Editing an antibody against an iron-sulfur cluster assembly protein

The surface covered by this antibody Fv spans strands, nearby loops and parts of helices on an iron-sulfur cluster assembly protein from Cytophagia, and mixes hydrophobic and charged side chains. Every structure and verdict here comes from computation, not from measurement.

Target sequence: MENPIQITDKAKLEIVTTLEANKIPDTYGLRVGLRGGGCSGTFLLGFDTASDADQVYKIDGIKVIIDKRHLMYVLGVLVDYEEGMNGSGYTVSSLEKK

Starting binder: VH: EVQLLESGGGLVRPGGSLRLSCAASEFPIGFNVMVWVRQAPGKGLEWVSAINVPQNQPYYADSVKSRFTISRDNSKNTLYLQMNSLRAEDTAVYYCARLSLRRSLAIDLWGRGTLVTVSS VL: QSVLTQPPSVSAAPGQKVAVSCSGSSSNIGAYAVSWYQQLPGTAPKLLIYDDNKRPSGIPDRFSGSKSGTSATLGITGLQTGDEADYYCGTEDSITDETVFGGGTRLTVL

Structure prediction before any mutation:
Amino acid sequence: MENPIQITDKAKLEIVTTLEANKIPDTYGLRVGLRGGGCSGTFLLGFDTASDADQVYKIDGIKVIIDKRHLMYVLGVLVDYEEGMNGSGYTVSSLEKK
Amino acid sequence: EVQLLESGGGLVRPGGSLRLSCAASEFPIGFNVMVWVRQAPGKGLEWVSAINVPQNQPYYADSVKSRFTISRDNSKNTLYLQMNSLRAEDTAVYYCARLSLRRSLAIDLWGRGTLVTVSS
Amino acid sequence: QSVLTQPPSVSAAPGQKVAVSCSGSSSNIGAYAVSWYQQLPGTAPKLLIYDDNKRPSGIPDRFSGSKSGTSATLGITGLQTGDEADYYCGTEDSITDETVFGGGTRLTVL
């Protein structure tokens, strides 16, 4: 399995722009995770560094960090970026088919 | 330096409104789970509201639901709490704070707080 | 009406040790990592312990945390007068989907 998640071109551009604008060190990557247990459907995003508890991927030049405990729950997730009622922001959705 | 600075507190009568602001320095507020925590005079800490990164999903304590609205403006790097229909029990110091994902959602950064007094 | 239960106060002499307890349930301490916060008089809280037992940079090792079942404990050894503060435990709660705190414990160093 090459890439556990997908990142749209809009999200990639926003991630790169944000990392550069805020001078975020190269040791940071995009963390994709879950709040609490695995069944809530509530995804979390943030910039973070990795530890031994994480699996690290390189997806379209973006370092992606996923806690090993979350891997099976985040497979097939799409990270996008869009305008919304609560302002501009990332979206995280499941692309899972039957 | 990495910091949070709240403003907008003050004295207001019951039924009134206030808007709190929280300016973040040297980290992107839009890439962090942000929270409001309040502390009534002489009392403990009480979680009030949070805003998640995906979809800017907001969360509220039952005691403030429908009266308070959390939001942020990433271009200004600022978090907001709109407080409507204020009550005496809303009197507190309001802290802006940041949750750390790698620290299992512990609060790793707190603002100085801003005092809201709701009194007739 | 704190979700997590802490004693209202603890005290000990300088150089001694003290433990602050935090009691919760299977929906909070039993399910999620516990953090501890120090609030010195007139200041904002500061993170003291995260992930049950880890210290952020700058916190001396005389502060420690542990968790067993639905209870957590903050340990402080080598007490100093500068440790007089309120201490709060915090965690997540799966029933409310909220961050929850203990009622706080006032430490006095006699």

Numbering is sequential along each chain, not by an antibody convention. Binder residues are marked heavy or light, and all others are the target's. Each step edits the baseline, the best design so far.

1. Problem: Is heavy Pro54Lys predicted to harm or help the complex? Solution: It is predicted to harm it. Neither version settles into a reliable pose, so no contact explains this CDR-H2 result. The starting design remains the baseline.

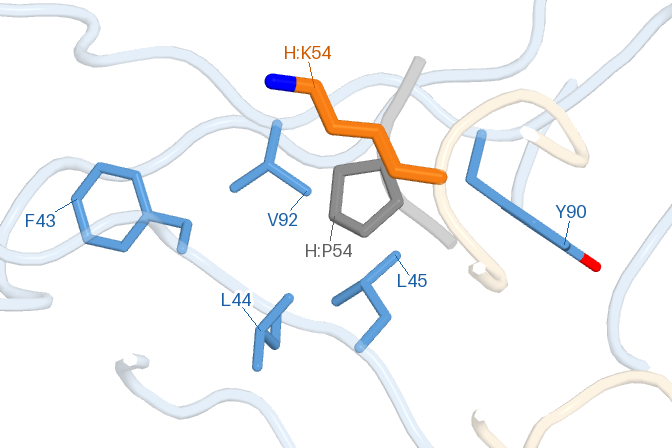
Heavy Pro54Lys near Leu44, Leu45 and Val92, with the old side chain gray, the new one orange and target residues blue. The close-ups each come from a single predicted structure, whose polar contacts are dashed; the description keeps to bonds found in a majority of the models.

2. Problem: Is the heavy Arg102Lys variant a stronger binder? Solution: Yes, it is predicted to be stronger. A defined pose emerges, with this CDR-H3 lysine lying against Asp48 and Thr49, hydrogen bonding to Thr49 and, through its backbone, to Asp48. Its slimmer tip may fit this acidic, polar spot better than arginine's broad one. Heavy Lys102 joins the baseline.

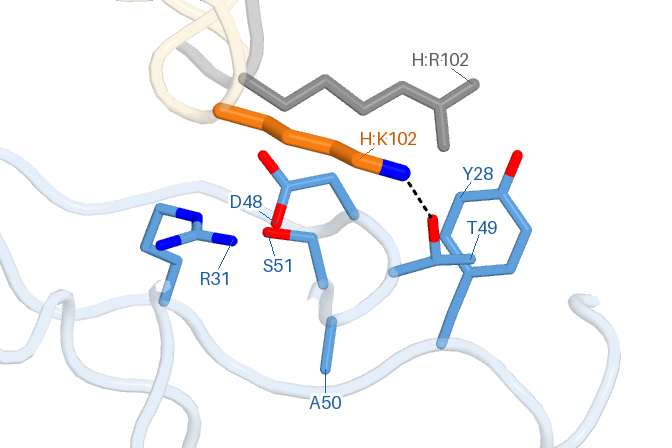
Heavy Arg102Lys with Arg31, Asp48 and Thr49.

3. Problem: Should heavy Leu101Met + Leu105Val be considered a gain-of-binding variant? Solution: No, it is predicted to lose a great deal of binding. In CDR-H3, heavy Leu101 rests on Arg31, Leu44 and Leu45, and heavy Leu105 on Arg35 and Leu44. After the edits the pose is uncertain. A more flexible methionine or a shorter valine may spoil this hydrophobic fit, but their effects cannot be separated. Both leucines stay.

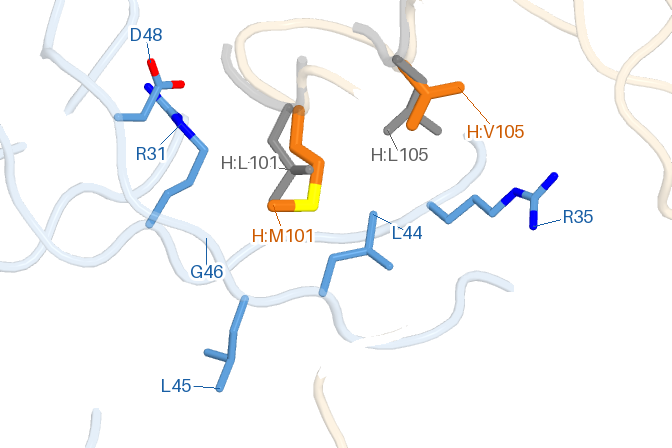
Heavy Leu101Met + Leu105Val with Arg31, Arg35, Leu44 and Leu45.

4. Problem: Imagine the baseline with heavy Lys102Ser + light Ser94Asp. How would its affinity compare? Solution: Predicted affinity is lower. Heavy Ser102 keeps the backbone bond to Asp48 and adds another hydrogen bond there, but loses lysine's packing and its bond to Thr49. Light position 94, in CDR-L3, makes no lasting contact either way. The lost reach is a plausible cause, though not isolated, and both edits are dropped.

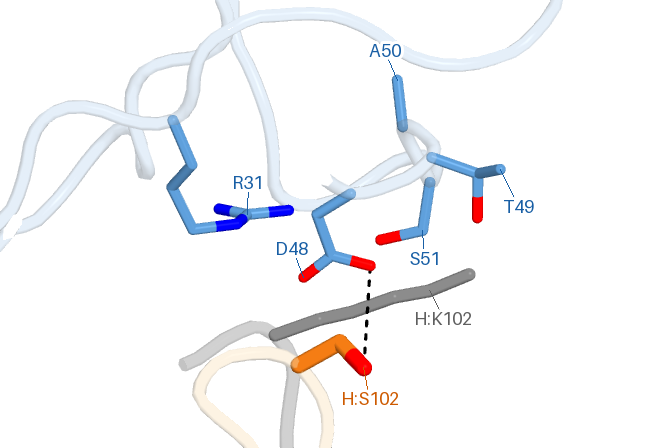
Heavy Lys102Ser with Asp48 and Thr49.

5. Problem: How would binding shift with heavy Pro28His + Val53Tyr? Solution: It is predicted to weaken sharply. Heavy Pro28 in CDR-H1 sits against Ile24, and heavy Val53 in CDR-H2 against Leu45 and Tyr90. The variant cannot be placed with confidence. Larger, more polar rings may crowd these hydrophobic spots, and either could be responsible. The baseline stands.

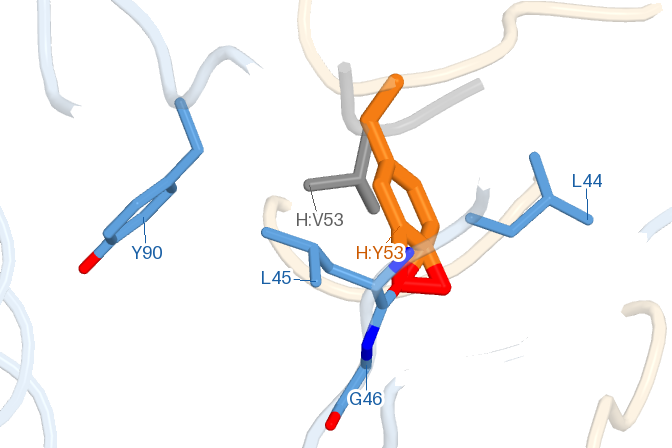
Heavy Val53Tyr with Leu45 and Tyr90.

6. Problem: Is light Thr99Asn harmful or helpful? Solution: Neither, as the prediction is roughly neutral. The CDR-L3 threonine only grazes Arg35, whereas asparagine hydrogen bonds to it. Such a bond may merely replace one made with water. The edit is not kept.

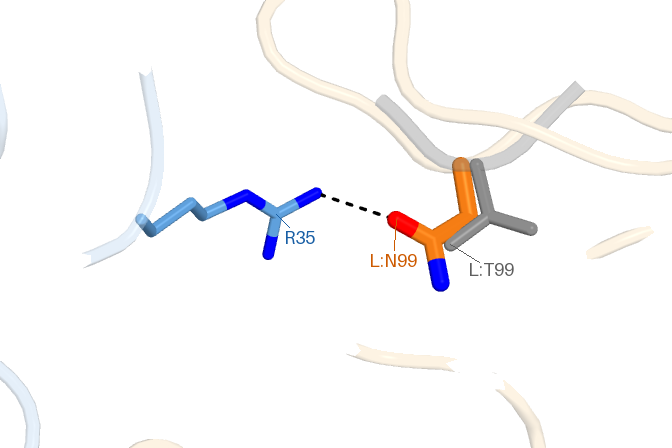
Light Thr99Asn with Arg35.

7. Problem: Does the heavy Gln55Ser variant bind more strongly? Solution: No, it is expected to bind about as well. Serine gives up this CDR-H2 glutamine's contact with Thr91 but preserves the backbone-to-backbone hydrogen bond with Tyr90, which may matter more than side-chain length. Glutamine stays.

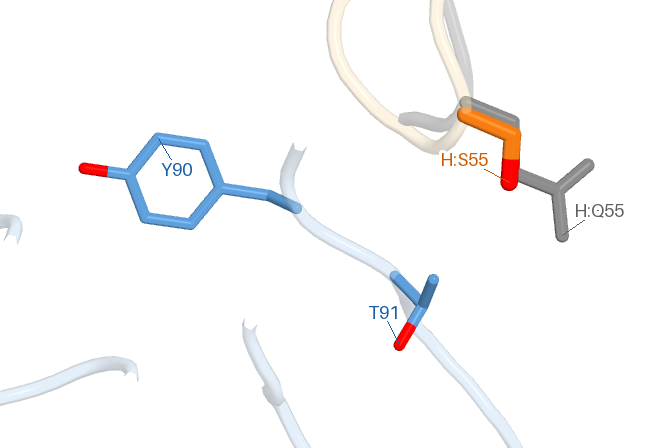
Heavy Gln55Ser with Tyr90 and Thr91.

8. Problem: Is heavy Asn52Ala + Lys102Arg a gain-of-binding variant? Solution: No, it loses predicted binding. Heavy Asn52 in CDR-H2 only brushes Thr42, Phe43 and Leu44, while heavy Lys102 bonds to Asp48 and Thr49. With both replaced, the pose becomes unreliable. Step 2 makes the returning arginine a likely cause, though alanine's share is unknown. Neither edit is kept.

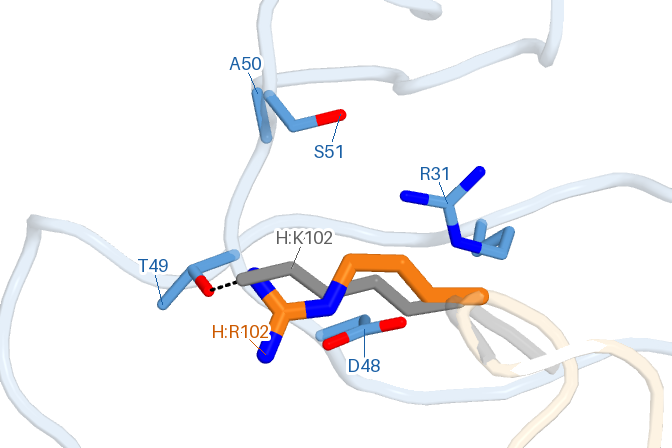
Heavy Lys102Arg with Asp48 and Thr49.

9. Problem: If the baseline differed only by heavy Phe31Ser, how would its affinity compare? Solution: Predicted affinity is comparable. The CDR-H1 phenylalanine nestles against Ile15, Thr18, Phe47 and Tyr90 and shares a backbone hydrogen bond with Phe47. Serine retains only packing against Phe47, and the contacts do not explain why that costs so little. Phenylalanine stays.

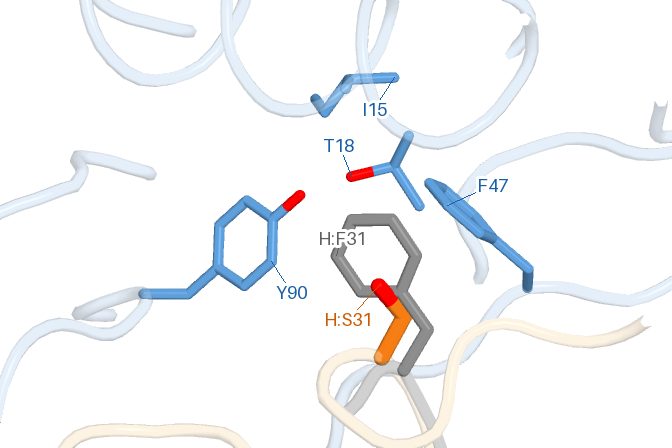
Heavy Phe31Ser with Ile15, Thr18, Phe47 and Tyr90.

10. Problem: How would binding respond to heavy Leu101Ala + Lys102Arg? Solution: It is expected to weaken greatly. No dependable pose remains. Alanine is probably too short to cover Arg31, Leu44 and Leu45 as leucine does, and arginine already compares poorly with the lysine at Asp48 and Thr49. The loss may come from both edits, and neither is kept.

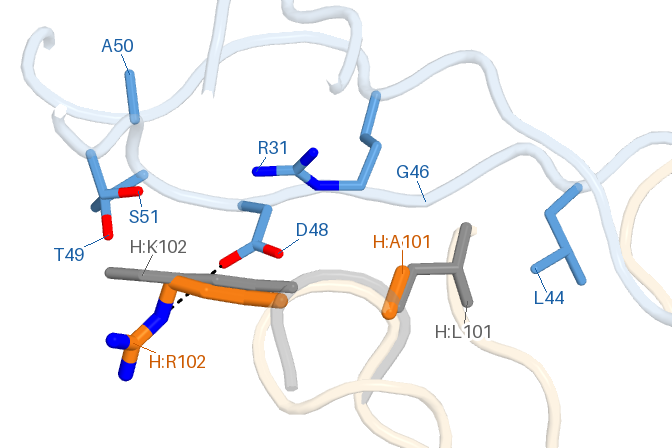
Heavy Leu101Ala + Lys102Arg with Arg31, Leu44, Asp48 and Thr49.

11. Problem: Does heavy Phe31Asp harm or help the complex? Solution: It is predicted to be harmful. The ring's contacts with Ile15, Thr18, Phe47 and Tyr90 give way to an uncertain pose. Since serine is tolerated, the likely trouble is a charge in this largely hydrophobic patch, rather than the missing ring. The baseline is unchanged.

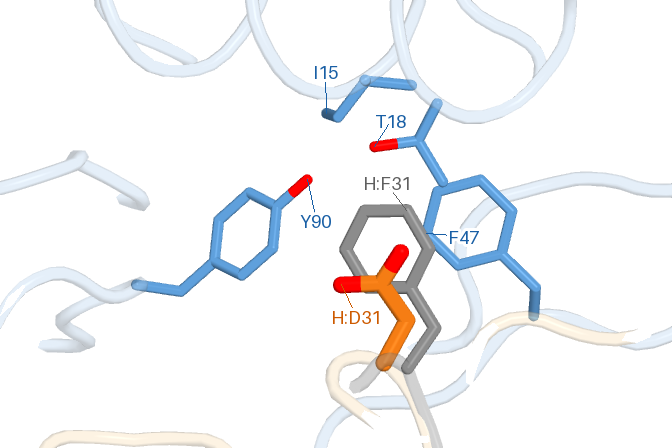
Heavy Phe31Asp with Ile15, Thr18, Phe47 and Tyr90.

12. Problem: Is the light Asp97Asn variant a stronger binder? Solution: Yes, stronger in the prediction. The CDR-L3 aspartate hydrogen bonds to Arg35 through its backbone, whereas asparagine only skims that residue. Losing a bond and a negative charge near an arginine would not normally help, so the contacts leave this unexplained. Light Asn97 enters the baseline.

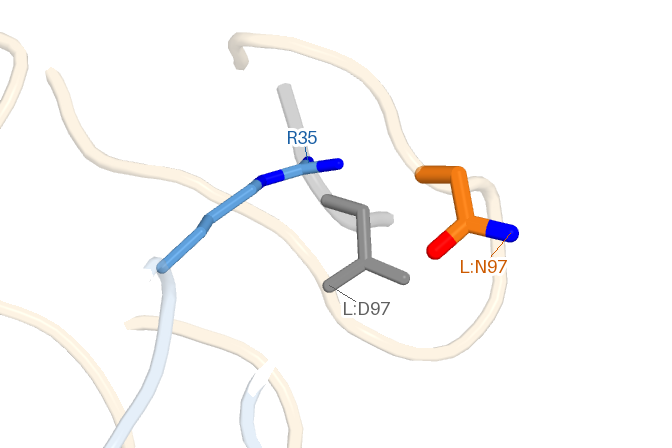
Light Asp97Asn with Arg35.

13. Problem: Should light Asn97Tyr count as a gain-of-binding variant? Solution: No, predicted binding falls. Both residues make only slight contact with Arg35, so the bulky ring finds little to grip. Elsewhere, heavy Val53 gains packing against Tyr90 and heavy Asn56 bonds to the Ser88 backbone, which does not account for a loss. Asparagine stays.

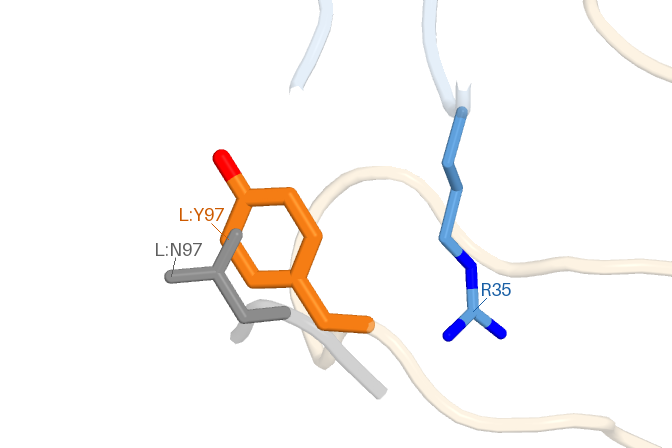
Light Asn97Tyr with Arg35.

14. Problem: Picture the baseline with heavy Asn52Glu + Pro54Ala. How would its affinity compare? Solution: Predicted affinity is higher. Heavy Asn52 has no consistent contact in this baseline, while glutamate just reaches Arg35 and Leu44. Proline's packing against Leu44, Leu45 and Val92 becomes alanine's faint contact with Leu45, Tyr90 and Val92. Attraction to Arg35 or a more relaxed CDR-H2 might help, but neither edit can be credited alone. Both join the baseline.

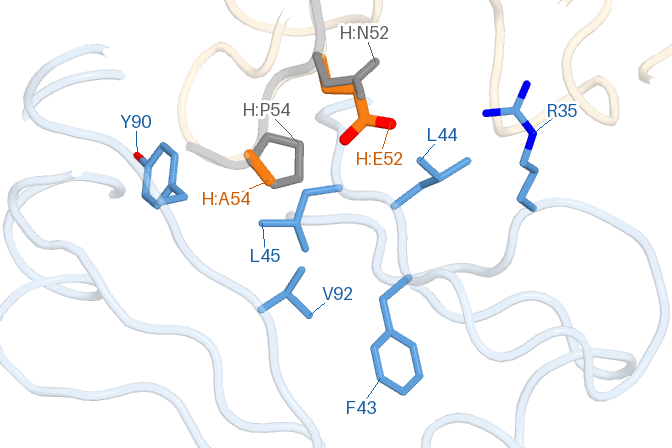
Heavy Asn52Glu + Pro54Ala with Arg35, Leu44, Leu45, Tyr90 and Val92.

15. Problem: How would binding shift with heavy Gln55Gly? Solution: It would likely weaken, according to the prediction. The backbone bond with Tyr90 survives, but glutamine's Thr91 contact goes, as does the bond it now makes to the Gly89 backbone. Heavy Phe31 also loses Tyr28, while heavy Pro28, Val53 and Asn56 gain contacts with Thr18, Tyr90 and Ser88, respectively. Serine is tolerated on an earlier baseline, so glycine's flexibility may be the problem. Glutamine stays.

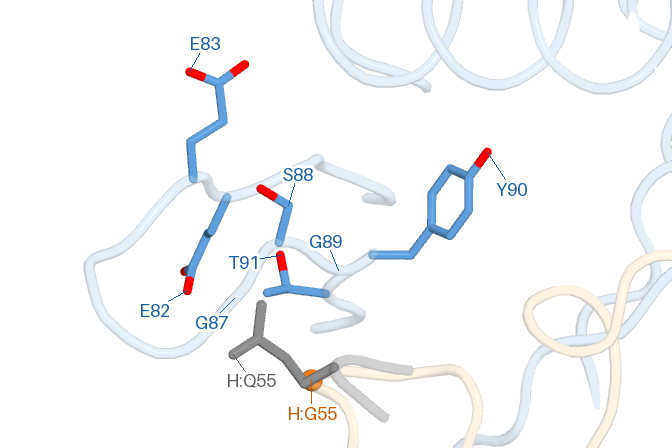
Heavy Gln55Gly with Gly89, Tyr90 and Thr91.

16. Problem: Is heavy Leu101Ile harmful or helpful? Solution: Neither, with predicted binding about level. Isoleucine covers Arg31, Leu44 and Leu45 as leucine does, although heavy Ser104 loses its hydrogen bond to Arg69. A branched hydrophobic side chain of the same size seems sufficient. Leucine is retained.

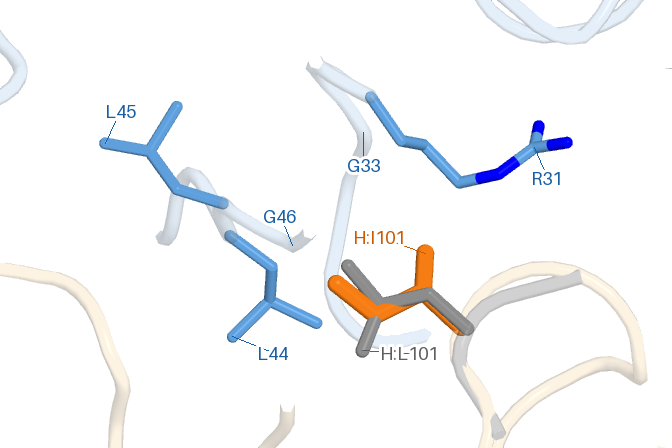
Heavy Leu101Ile with Arg31, Leu44 and Leu45.

The best design carries heavy Asn52Glu + Pro54Ala + Arg102Lys and light Asp97Asn. It is predicted to bind far better than the start, with moderate confidence in the modelled interface.

Final binder: VH: EVQLLESGGGLVRPGGSLRLSCAASEFPIGFNVMVWVRQAPGKGLEWVSAIEVAQNQPYYADSVKSRFTISRDNSKNTLYLQMNSLRAEDTAVYYCARLSLKRSLAIDLWGRGTLVTVSS VL: QSVLTQPPSVSAAPGQKVAVSCSGSSSNIGAYAVSWYQQLPGTAPKLLIYDDNKRPSGIPDRFSGSKSGTSATLGITGLQTGDEADYYCGTEDSITNETVFGGGTRLTVL

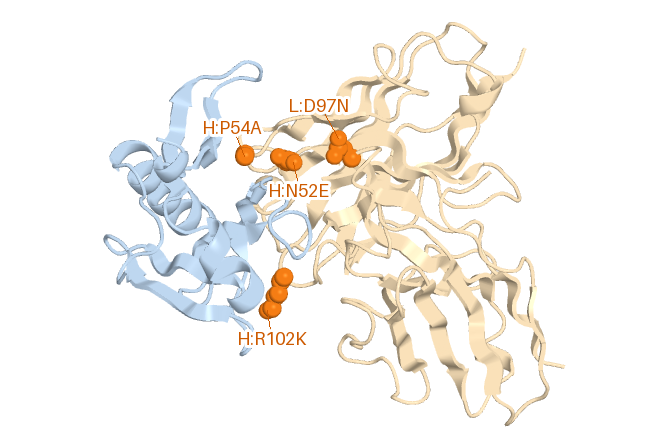
The whole final complex, with the target pale blue, the binder pale orange and side chains that differ from the start as orange spheres.

The predictions favor hydrophobic cover for Leu44 and Leu45, supplied by leucine or isoleucine at heavy 101, along with heavy Leu105 and Val53. At heavy 102 they favor lysine, reaching Asp48 and Thr49, over arginine. Heavy Phe31 and Pro28 cover the patch around Ile24, and backbone bonds join heavy Phe31 to Phe47 and heavy Gln55 to Tyr90. Serine is tolerated at heavy 31 or 55.

Salt bridges from light Asp51 to Arg69 and light Glu92 to Arg35 complete the modelled interface, though no step tests them. The predictions also favor asparagine at light 97, and heavy Glu52 with Ala54 as a pair.

They disfavor aspartate at heavy 31, lysine at heavy 54, glycine at heavy 55 and tyrosine at light 97. The largest predicted losses come from paired edits that alter heavy Leu101, or put larger rings at heavy 28 and 53, so those hydrophobic contacts are best kept close to their present size and shape.